# An antibody Fv against a YpoC family protein

The surface this antibody covers on its target, a YpoC family protein from Bacillales, has two adjoining parts: a helical face that mixes nonpolar and acidic side chains, and a loop rich in charged residues. All structures and binding effects described here are computed, and none has been measured.

Target sequence: MIAVNKQLISQIAVDDWYAKWDKLSSQIHEAHATRNGQAGQFMLEGIAHFIDFLCKASEIERYDAQQSYELLPLNSGERLAFVQGNPAQYASYRQLDELYKETKKRCARLRI

Starting antibody: VH: EVKLLESGGGLVQPGGSLKLSCAASGFTFRNSFMNWVRQAPGKGLEWIGEIEPDGTTTNYTPSLKDKFIISRDNAKNTLYLQMIKVRSEDTALYYCVRIPLRLTERPSWGQGTLVTVSA VL: QAVVTQESALTTSPGETVTLTCRSSTGDVRFAYRTNWVQEKPDHLFTGLIGGTGTRYPGVPARFSGSLIGDKAALTITGAQTEDEAIYFCALFYLPHMVFGGGTKLTVL

Structure prediction before any mutation:
Amino acid sequence: MIAVNKQLISQIAVDDWYAKWDKLSSQIHEAHATRNGQAGQFMLEGIAHFIDFLCKASEIERYDAQQSYELLPLNSGERLAFVQGNPAQYASYRQLDELYKETKKRCARLRI
Amino acid sequence: EVKLLESGGGLVQPGGSLKLSCAASGFTFRNSFMNWVRQAPGKGLEWIGEIEPDGTTTNYTPSLKDKFIISRDNAKNTLYLQMIKVRSEDTALYYCVRIPLRLTERPSWGQGTLVTVSA
Amino acid sequence: QAVVTQESALTTSPGETVTLTCRSSTGDVRFAYRTNWVQEKPDHLFTGLIGGTGTRYPGVPARFSGSLIGDKAALTITGAQTEDEAIYFCALFYLPHMVFGGGTKLTVL
């Protein structure tokens, strides 16, 4: 299991990270509601932002779906693969939103 | 210390095939992603692809997917590159590269093996 | 697939600070996840300098640093030395692929 560096998941760091997702998720929700075709592009940005945080906090070169990560929720490998393969689908947006929320909560538990 | 030694390069005619090898030591080969990278004369670097530790998955640069087969033999600590129906633009130095997952370990490059495609 | 662009050549002098940049055709390099920097010296001697965008690998001189500057990745050499004359490649991890830039030839005086 790849460990998280607890110094890199402070409340301030996690809140700053999550704030960008709050903005992106509102844009993705609106893109689906108005069918403006932009959901996929915002989702790619949200996926990259999620993976970047994982790599920074775990001090690794890149995401490897075969690895187990202390930072990530259960079944994250399969959940991320689904999201990455289908970024324009509404179901992928909901799944990524769940991953963000669960990971934020997990960071709070790991800090203690 | 990590050591990567490529071999099997040489002169090959267009339309021919060639299999390159990379002998690895100094790390747990069966736990490592392995990569092939090439450099044509006077040109930059081109990533060919990678193979997962257990050999079940390979990833290639899309334009090169039908030209190369990456494989590994974990019992022999050896990485392979099969070249298929080579063309003159495949003339290059071919490098075996290990990029560790953790940032506390330095990437390792082999010395390269030269493939020359000439009529 | 993304095209990764670097300056073809830069010239600096010993003691100067020089910054090499790396840009993706998809725009913002932050979408490529992580950036690596590799130094090539004669005869095809490749040395990893920076991984994870900003982390110096063990043994790399402190004058080398990696960062993001706007929508580009950057390698900065603070106080360039004559032995820093080399070709520098950036590599972007575009999951599941990796893409190299064209390389920057750095001349030190």

Numbering is sequential along each chain, not by an antibody scheme. Binder residues carry VH or VL, and unprefixed residues belong to the target.

At the start, VL F31, VL Y33 and VL R34 lie along the helix from E45 to C55. In the target loop, E61 hydrogen-bonds to both chains, and R62 pairs with VH E50. Each mutant is made from the best design so far and compared with it, and its swaps are kept only if it ranks higher.

## The VL loops and the helical face

The mutant VH F33T + VL R34W ranks far lower than the start. VH F33 rests on R62 and D64, while VL R34 forms a salt bridge with D52 and lies against C55. The mutant has no reliable modelled placement. Loss of the ring, the charge or both may be responsible.

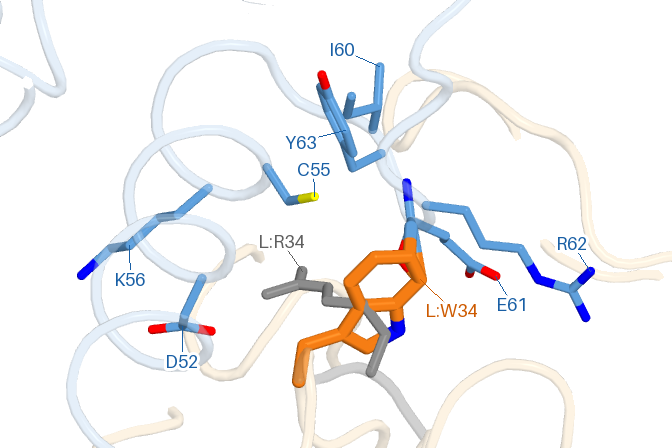
VL R34W near D52, C55 and E61, with the old side chain gray, the new one orange and target residues blue. The close-ups each come from a single predicted structure, whose polar contacts are dashed; some don't hold up in repeat predictions, and the text doesn't count them.

VL F31E + VL G51D also ranks far lower, with its position on the target uncertain. VL F31 lies against E45, and the framework residue VL G51 grazes E61. Each swap would bring an acid near an acid, so repulsion is a plausible cause.

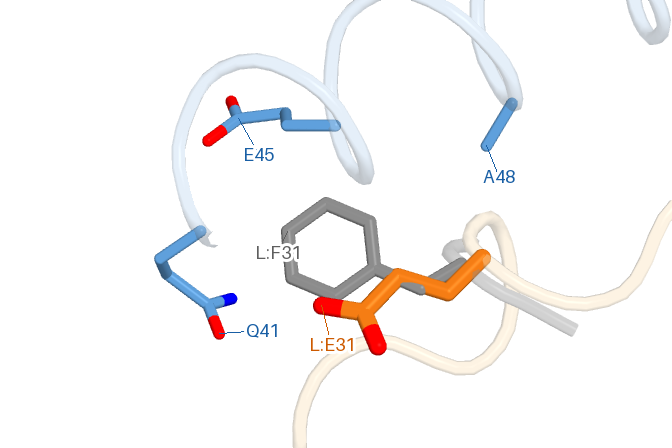
VL F31E laid onto the earlier pose, near Q41, E45 and A48.

With VL Y33S + VL G52K, the design ranks far lower and gives no dependable complex. Serine is probably too small to cover A48 and I51 as tyrosine does, and lysine may crowd the spot where the glycine backbone hydrogen-bonds to E61.

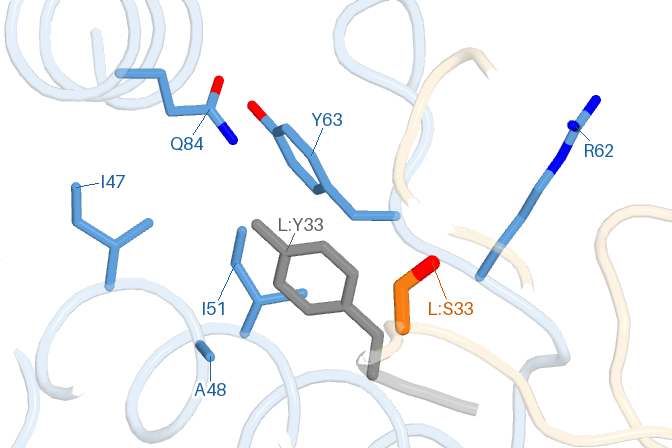
VL Y33S laid onto the earlier pose, near A48 and I51.

VL A32P ranks higher and becomes the best design so far. Alanine has no steady target contact, and proline only brushes D52. Nearby, however, VL F31 gains contact with H49, and VL R34 gains a hydrogen bond to the E61 backbone. Proline restricts backbone rotation, so it may hold CDR-L1 in a shape that presents its neighbors well.

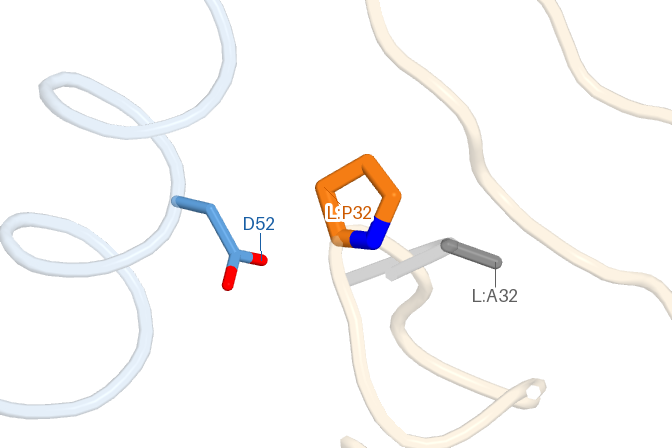
VL A32P near D52, with the old binder laid onto the new pose.

VL R34S, made alone, ranks far lower and cannot be placed with confidence. Arginine pairs with D52, lies against C55 and E61, and bonds to the E61 backbone. It appears to link the target's helix and loop, a task for which serine lacks both reach and charge.

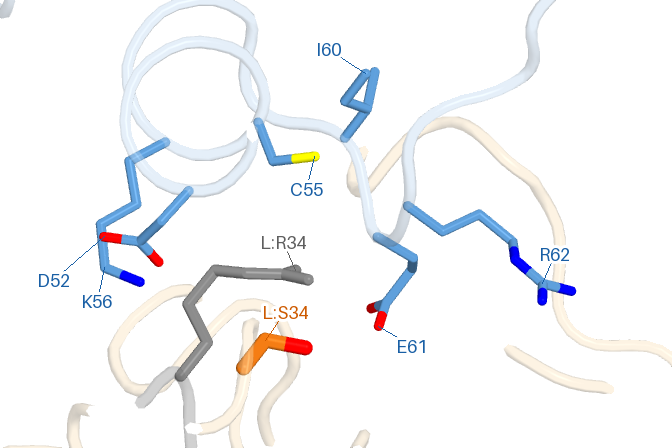
VL R34S near D52, C55 and E61.

## CDR-H3 and the surroundings of E61

VH L101N leaves the rank about unchanged and is not kept. Leucine's packing against I60, R62 and Q67 gives way to hydrogen bonds from asparagine to the backbone of E61 and R62, while the backbone-to-backbone bond with E61 survives. Elsewhere, E61 gains VL G52 and VL F93 as partners but loses VH I99 and its bond to VL Y57. The gains seem to offset the losses.

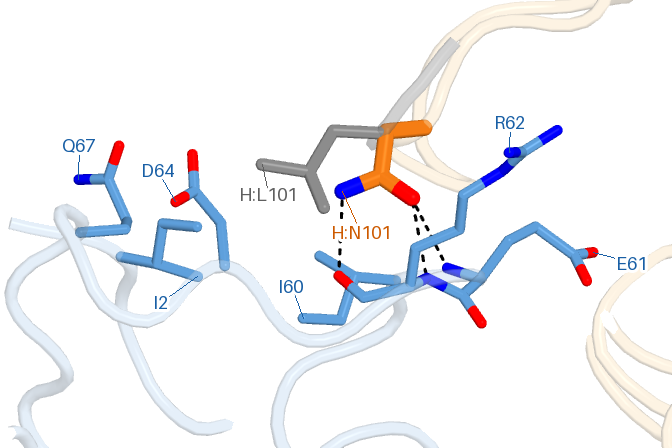
VH L101N near I60, E61, R62 and Q67.

VL R30L + VL P96I ranks about level too, and is set aside. VL position 30 has no steady contact with either side chain, and VL position 96 gives up only a faint touch on R62. VL L95 gains contact with A48, without evident benefit.

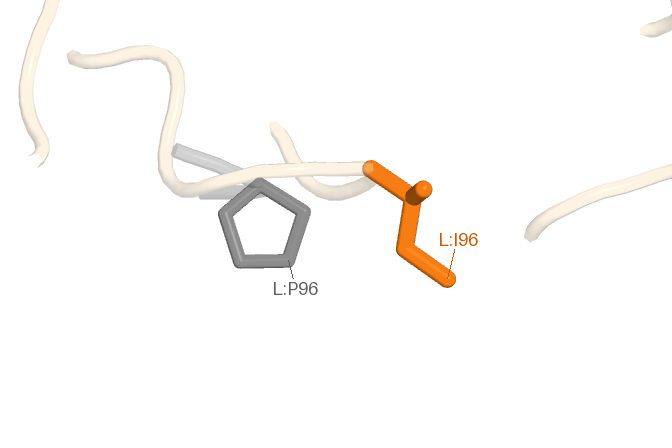
VL P96I, with no target residue close enough to draw.

VH L101M + VL N36H ranks far lower, and its placement is unresolved. Methionine keeps the nonpolar character of the leucine beside I60, R62 and Q67, whereas histidine puts a larger ring where asparagine hydrogen-bonds to E61. Chemistry casts more suspicion on histidine, but the pair does not separate the effects.

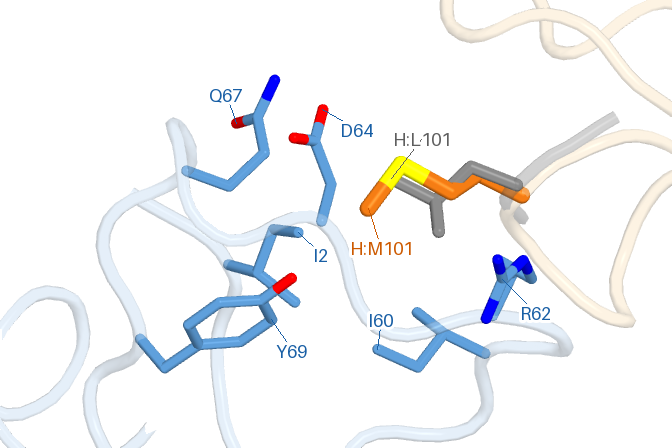
VH L101M near I60, R62 and Q67.

The swap VH R102L ranks higher and is carried forward. Arginine only grazes I2 and E59. Leucine does likewise and also brushes I60, while VL F31 gains contact with A48. A nonpolar side chain may suit the two isoleucines, though such light contacts explain little.

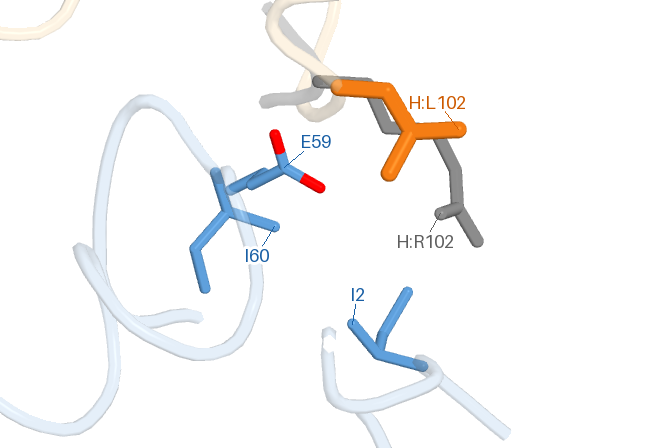
VH R102L near I2, E59 and I60.

VL N36S ranks far lower. Asparagine's hydrogen bond to E61 disappears, serine finds no steady contact, and VL F31 loses A48. Serine can also donate a hydrogen bond, but here it is probably too short to reach.

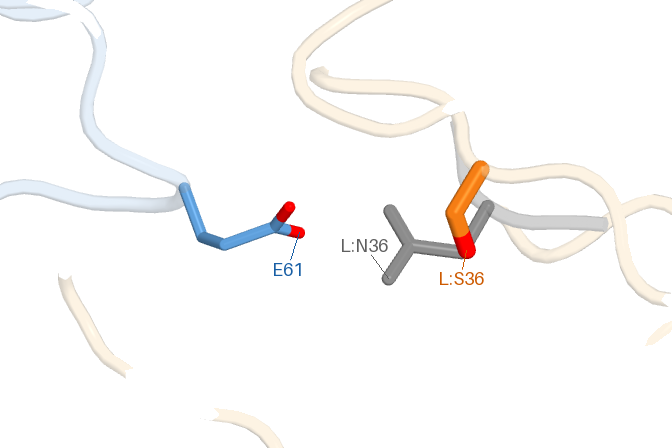
VL N36S near E61.

## CDR-L1 and the surroundings of D52

The mutant VL F31D + VL P32I + VL R34Y + VL F93W ranks far lower, with no trustworthy arrangement on the target. It replaces the ring on E45 and A48 with an acid, removes the proline and the arginine that pairs with D52, and enlarges a side chain beside E61. Given the result for VL R34S, losing arginine could suffice.

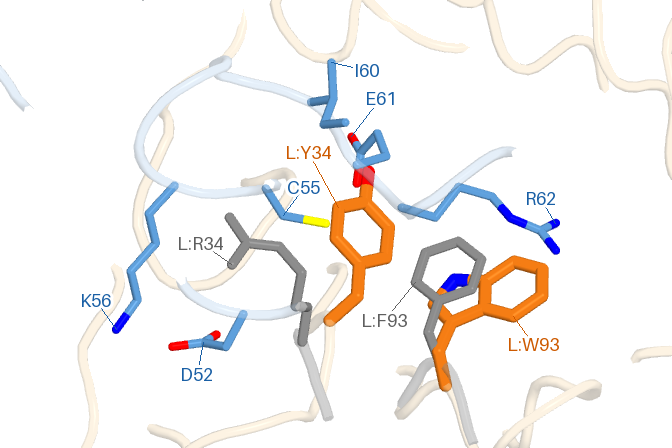
VL R34Y and VL F93W laid onto the earlier pose, near D52, E61 and R62.

VL F31S + VL P96G ranks higher, and both swaps are kept. In place of phenylalanine's packing on E45 and A48, serine hydrogen-bonds to H49 and D52, and to K20 through its backbone. Glycine drops proline's faint touch on R62, which now packs against VH E50 and VH I99 instead of VH L101. A small hydroxyl group plausibly suits this polar patch, but either swap may contribute.

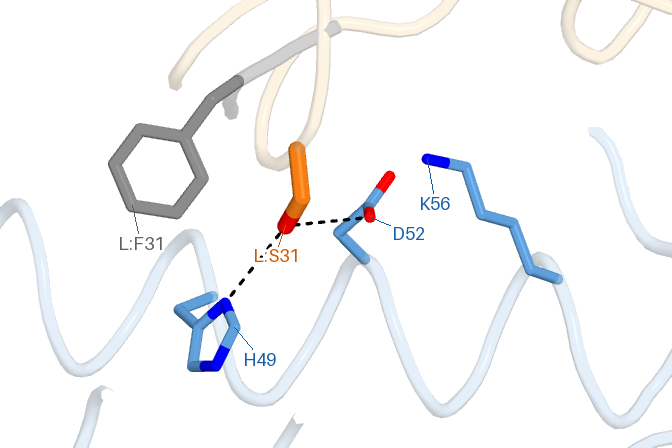
VL F31S near H49, D52 and K56, with the old binder laid onto the new pose.

With VH E105V + VL R34S, the design ranks far lower and has no reliable placement. VH E105 makes no steady target contact, so the likelier cause is again the loss of arginine's links to D52 and E61.

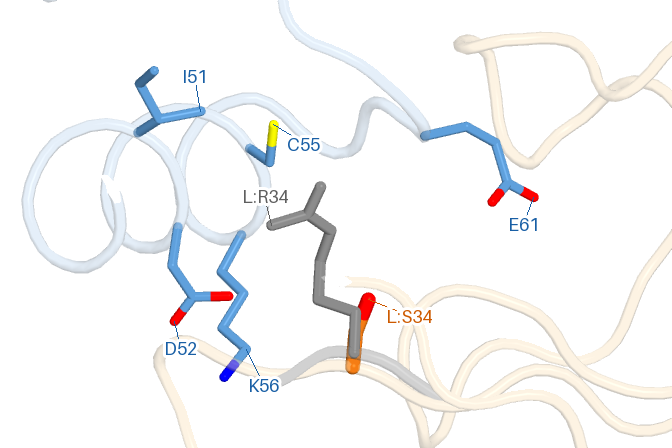
VL R34S laid onto the earlier pose, near D52, C55 and E61.

VH R30G + VH T104S + VL R30S + VL T35V ranks higher and becomes the best design so far. None of these positions touches the target steadily before or after, and the only contact change is that VL Y57 no longer packs against E61. The contacts do not explain the gain.

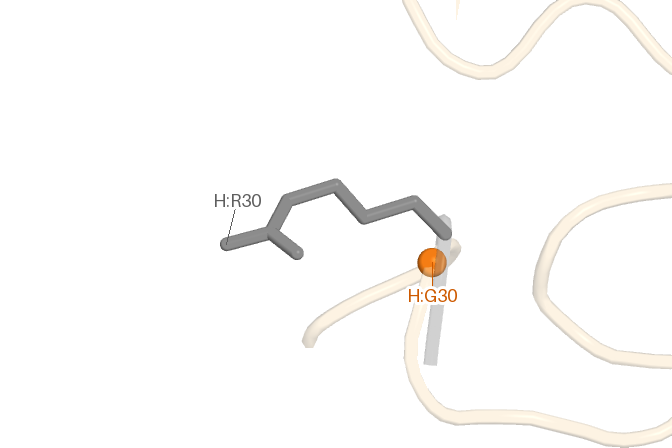
VH R30G, with no target residue close enough to draw.

VL P32T + VL R34S ranks far lower. Proline's packing on A48 and H49 gives way to glancing contacts from threonine. VL S34 merely brushes D52 and E61, without arginine's salt bridge or hydrogen bond, and VL S31 also loses its bond to D52. The residues of CDR-L1 appear to support one another.

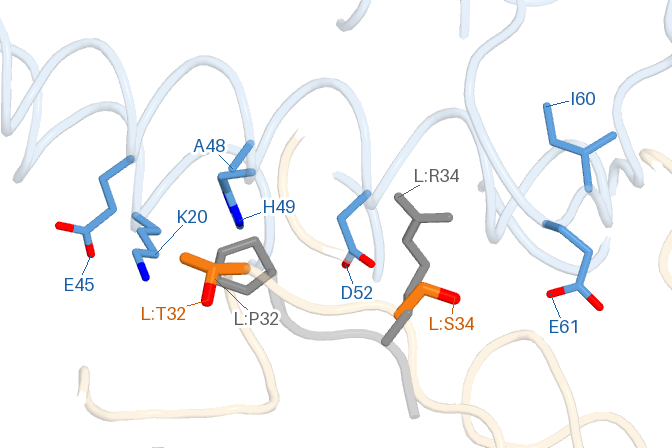
VL R34S and VL P32T near A48, H49, D52 and E61.

## The pocket around E61 and R62

VH E50W + VH P53H + VL F93Y + VL Y94V ranks far lower, leaving the complex uncertain. Before the swaps, VH E50 and VL F93 flank R62, VH P53 grazes D64, and VL Y94 rests on A48. Tryptophan cannot keep glutamate's salt bridge to R62, which is one possible cause among several.

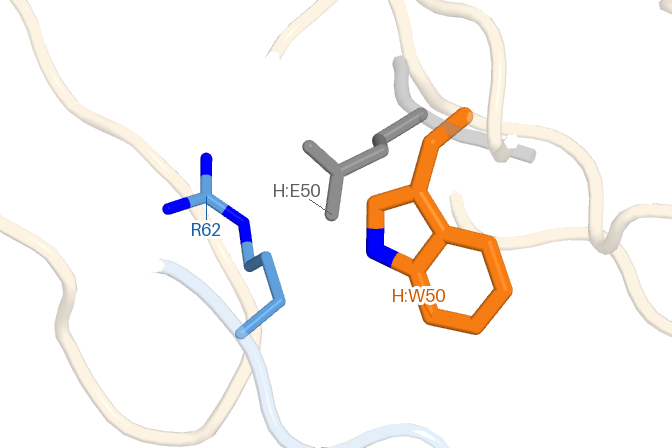
VH E50W laid onto the earlier pose, near R62.

On its own, VH I99D ranks far lower. Isoleucine lies against both E61 and R62. Aspartate forms a salt bridge with R62 but also sits close to the negative charge of E61. The binder shifts, and VL loses contacts with L44, A48 and H49. Where opposite charges are adjacent, nonpolar packing against both apparently serves better than attracting one and repelling the other.

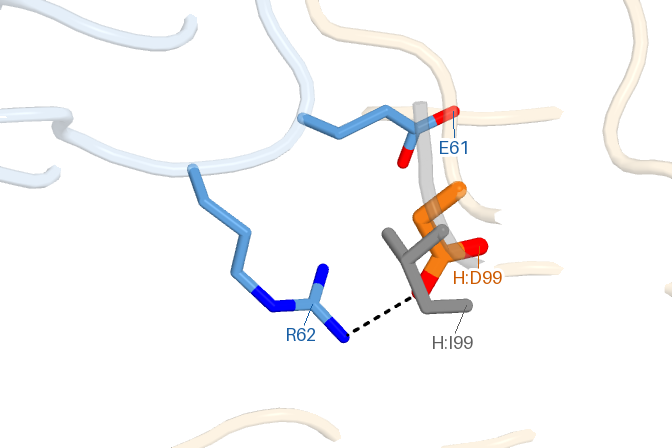
VH I99D near E61 and R62.

VH L102F + VH L103N + VL R34L + VL F93M ranks far lower and yields no dependable placement. It enlarges a lightly touching residue, makes the leucine over E59, I60 and E61 polar, and removes both the arginine at D52 and a ring against R62. The missing arginine may be enough, so the other swaps cannot be judged.

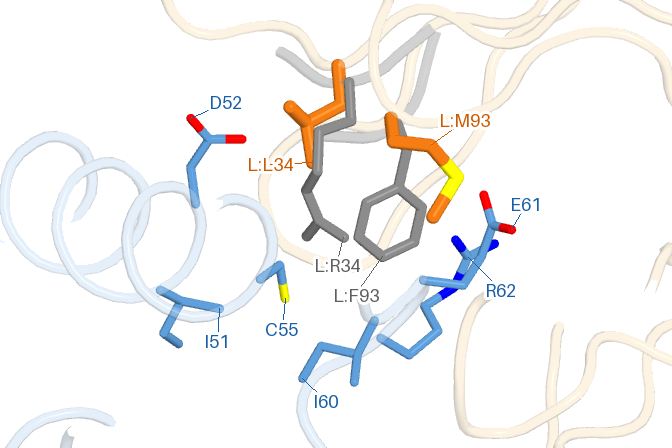
VL R34L and VL F93M laid onto the earlier pose, near D52, E61 and R62.

## The whole interface

The best design overall carries VH R30G + VH R102L + VH T104S and VL R30S + VL F31S + VL A32P + VL T35V + VL P96G. It ranks far higher than the start, and its interface is predicted with confidence.

Final antibody: VH: EVKLLESGGGLVQPGGSLKLSCAASGFTFGNSFMNWVRQAPGKGLEWIGEIEPDGTTTNYTPSLKDKFIISRDNAKNTLYLQMIKVRSEDTALYYCVRIPLLLSERPSWGQGTLVTVSA VL: QAVVTQESALTTSPGETVTLTCRSSTGDVSSPYRVNWVQEKPDHLFTGLIGGTGTRYPGVPARFSGSLIGDKAALTITGAQTEDEAIYFCALFYLGHMVFGGGTKLTVL

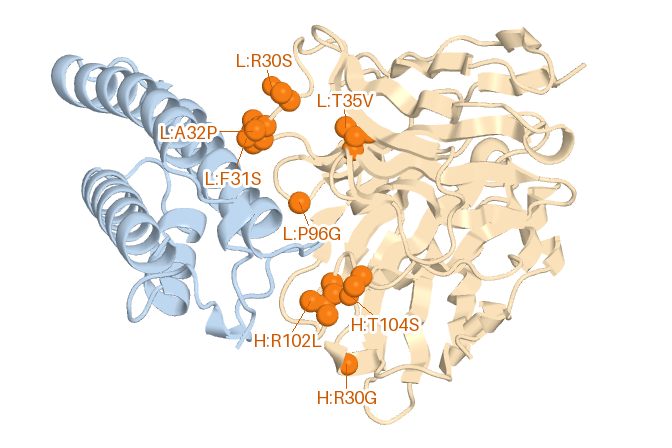
The final complex, with the target pale blue, the binder pale orange and side chains that differ from the start as orange spheres.

On the helical face, the predictions favor a long, positive arginine at VL 34, reaching both D52 and the E61 backbone. Every mutant that replaces it ranks far lower. They also favor proline at VL 32 and, on the evidence of a paired swap, a small hydrogen-bonding serine at VL 31.

At the target loop, they favor asparagine at VL 36 to reach E61, a nonpolar side chain at VH 99, and leucine over arginine at VH 102. VH 101 accepts leucine or asparagine, both keeping the backbone bond to E61. The modelled interface also uses the acid of VH E50 and the rings of VH F33 and VL F93 around R62, with VH L103 covering E59 to E61, though none is tested alone.

The changes to avoid, for predicted binding, are removing the arginine's charge and reach, shortening the side chain at VL 36, and placing an acid beside E61, even when it offers a new salt bridge.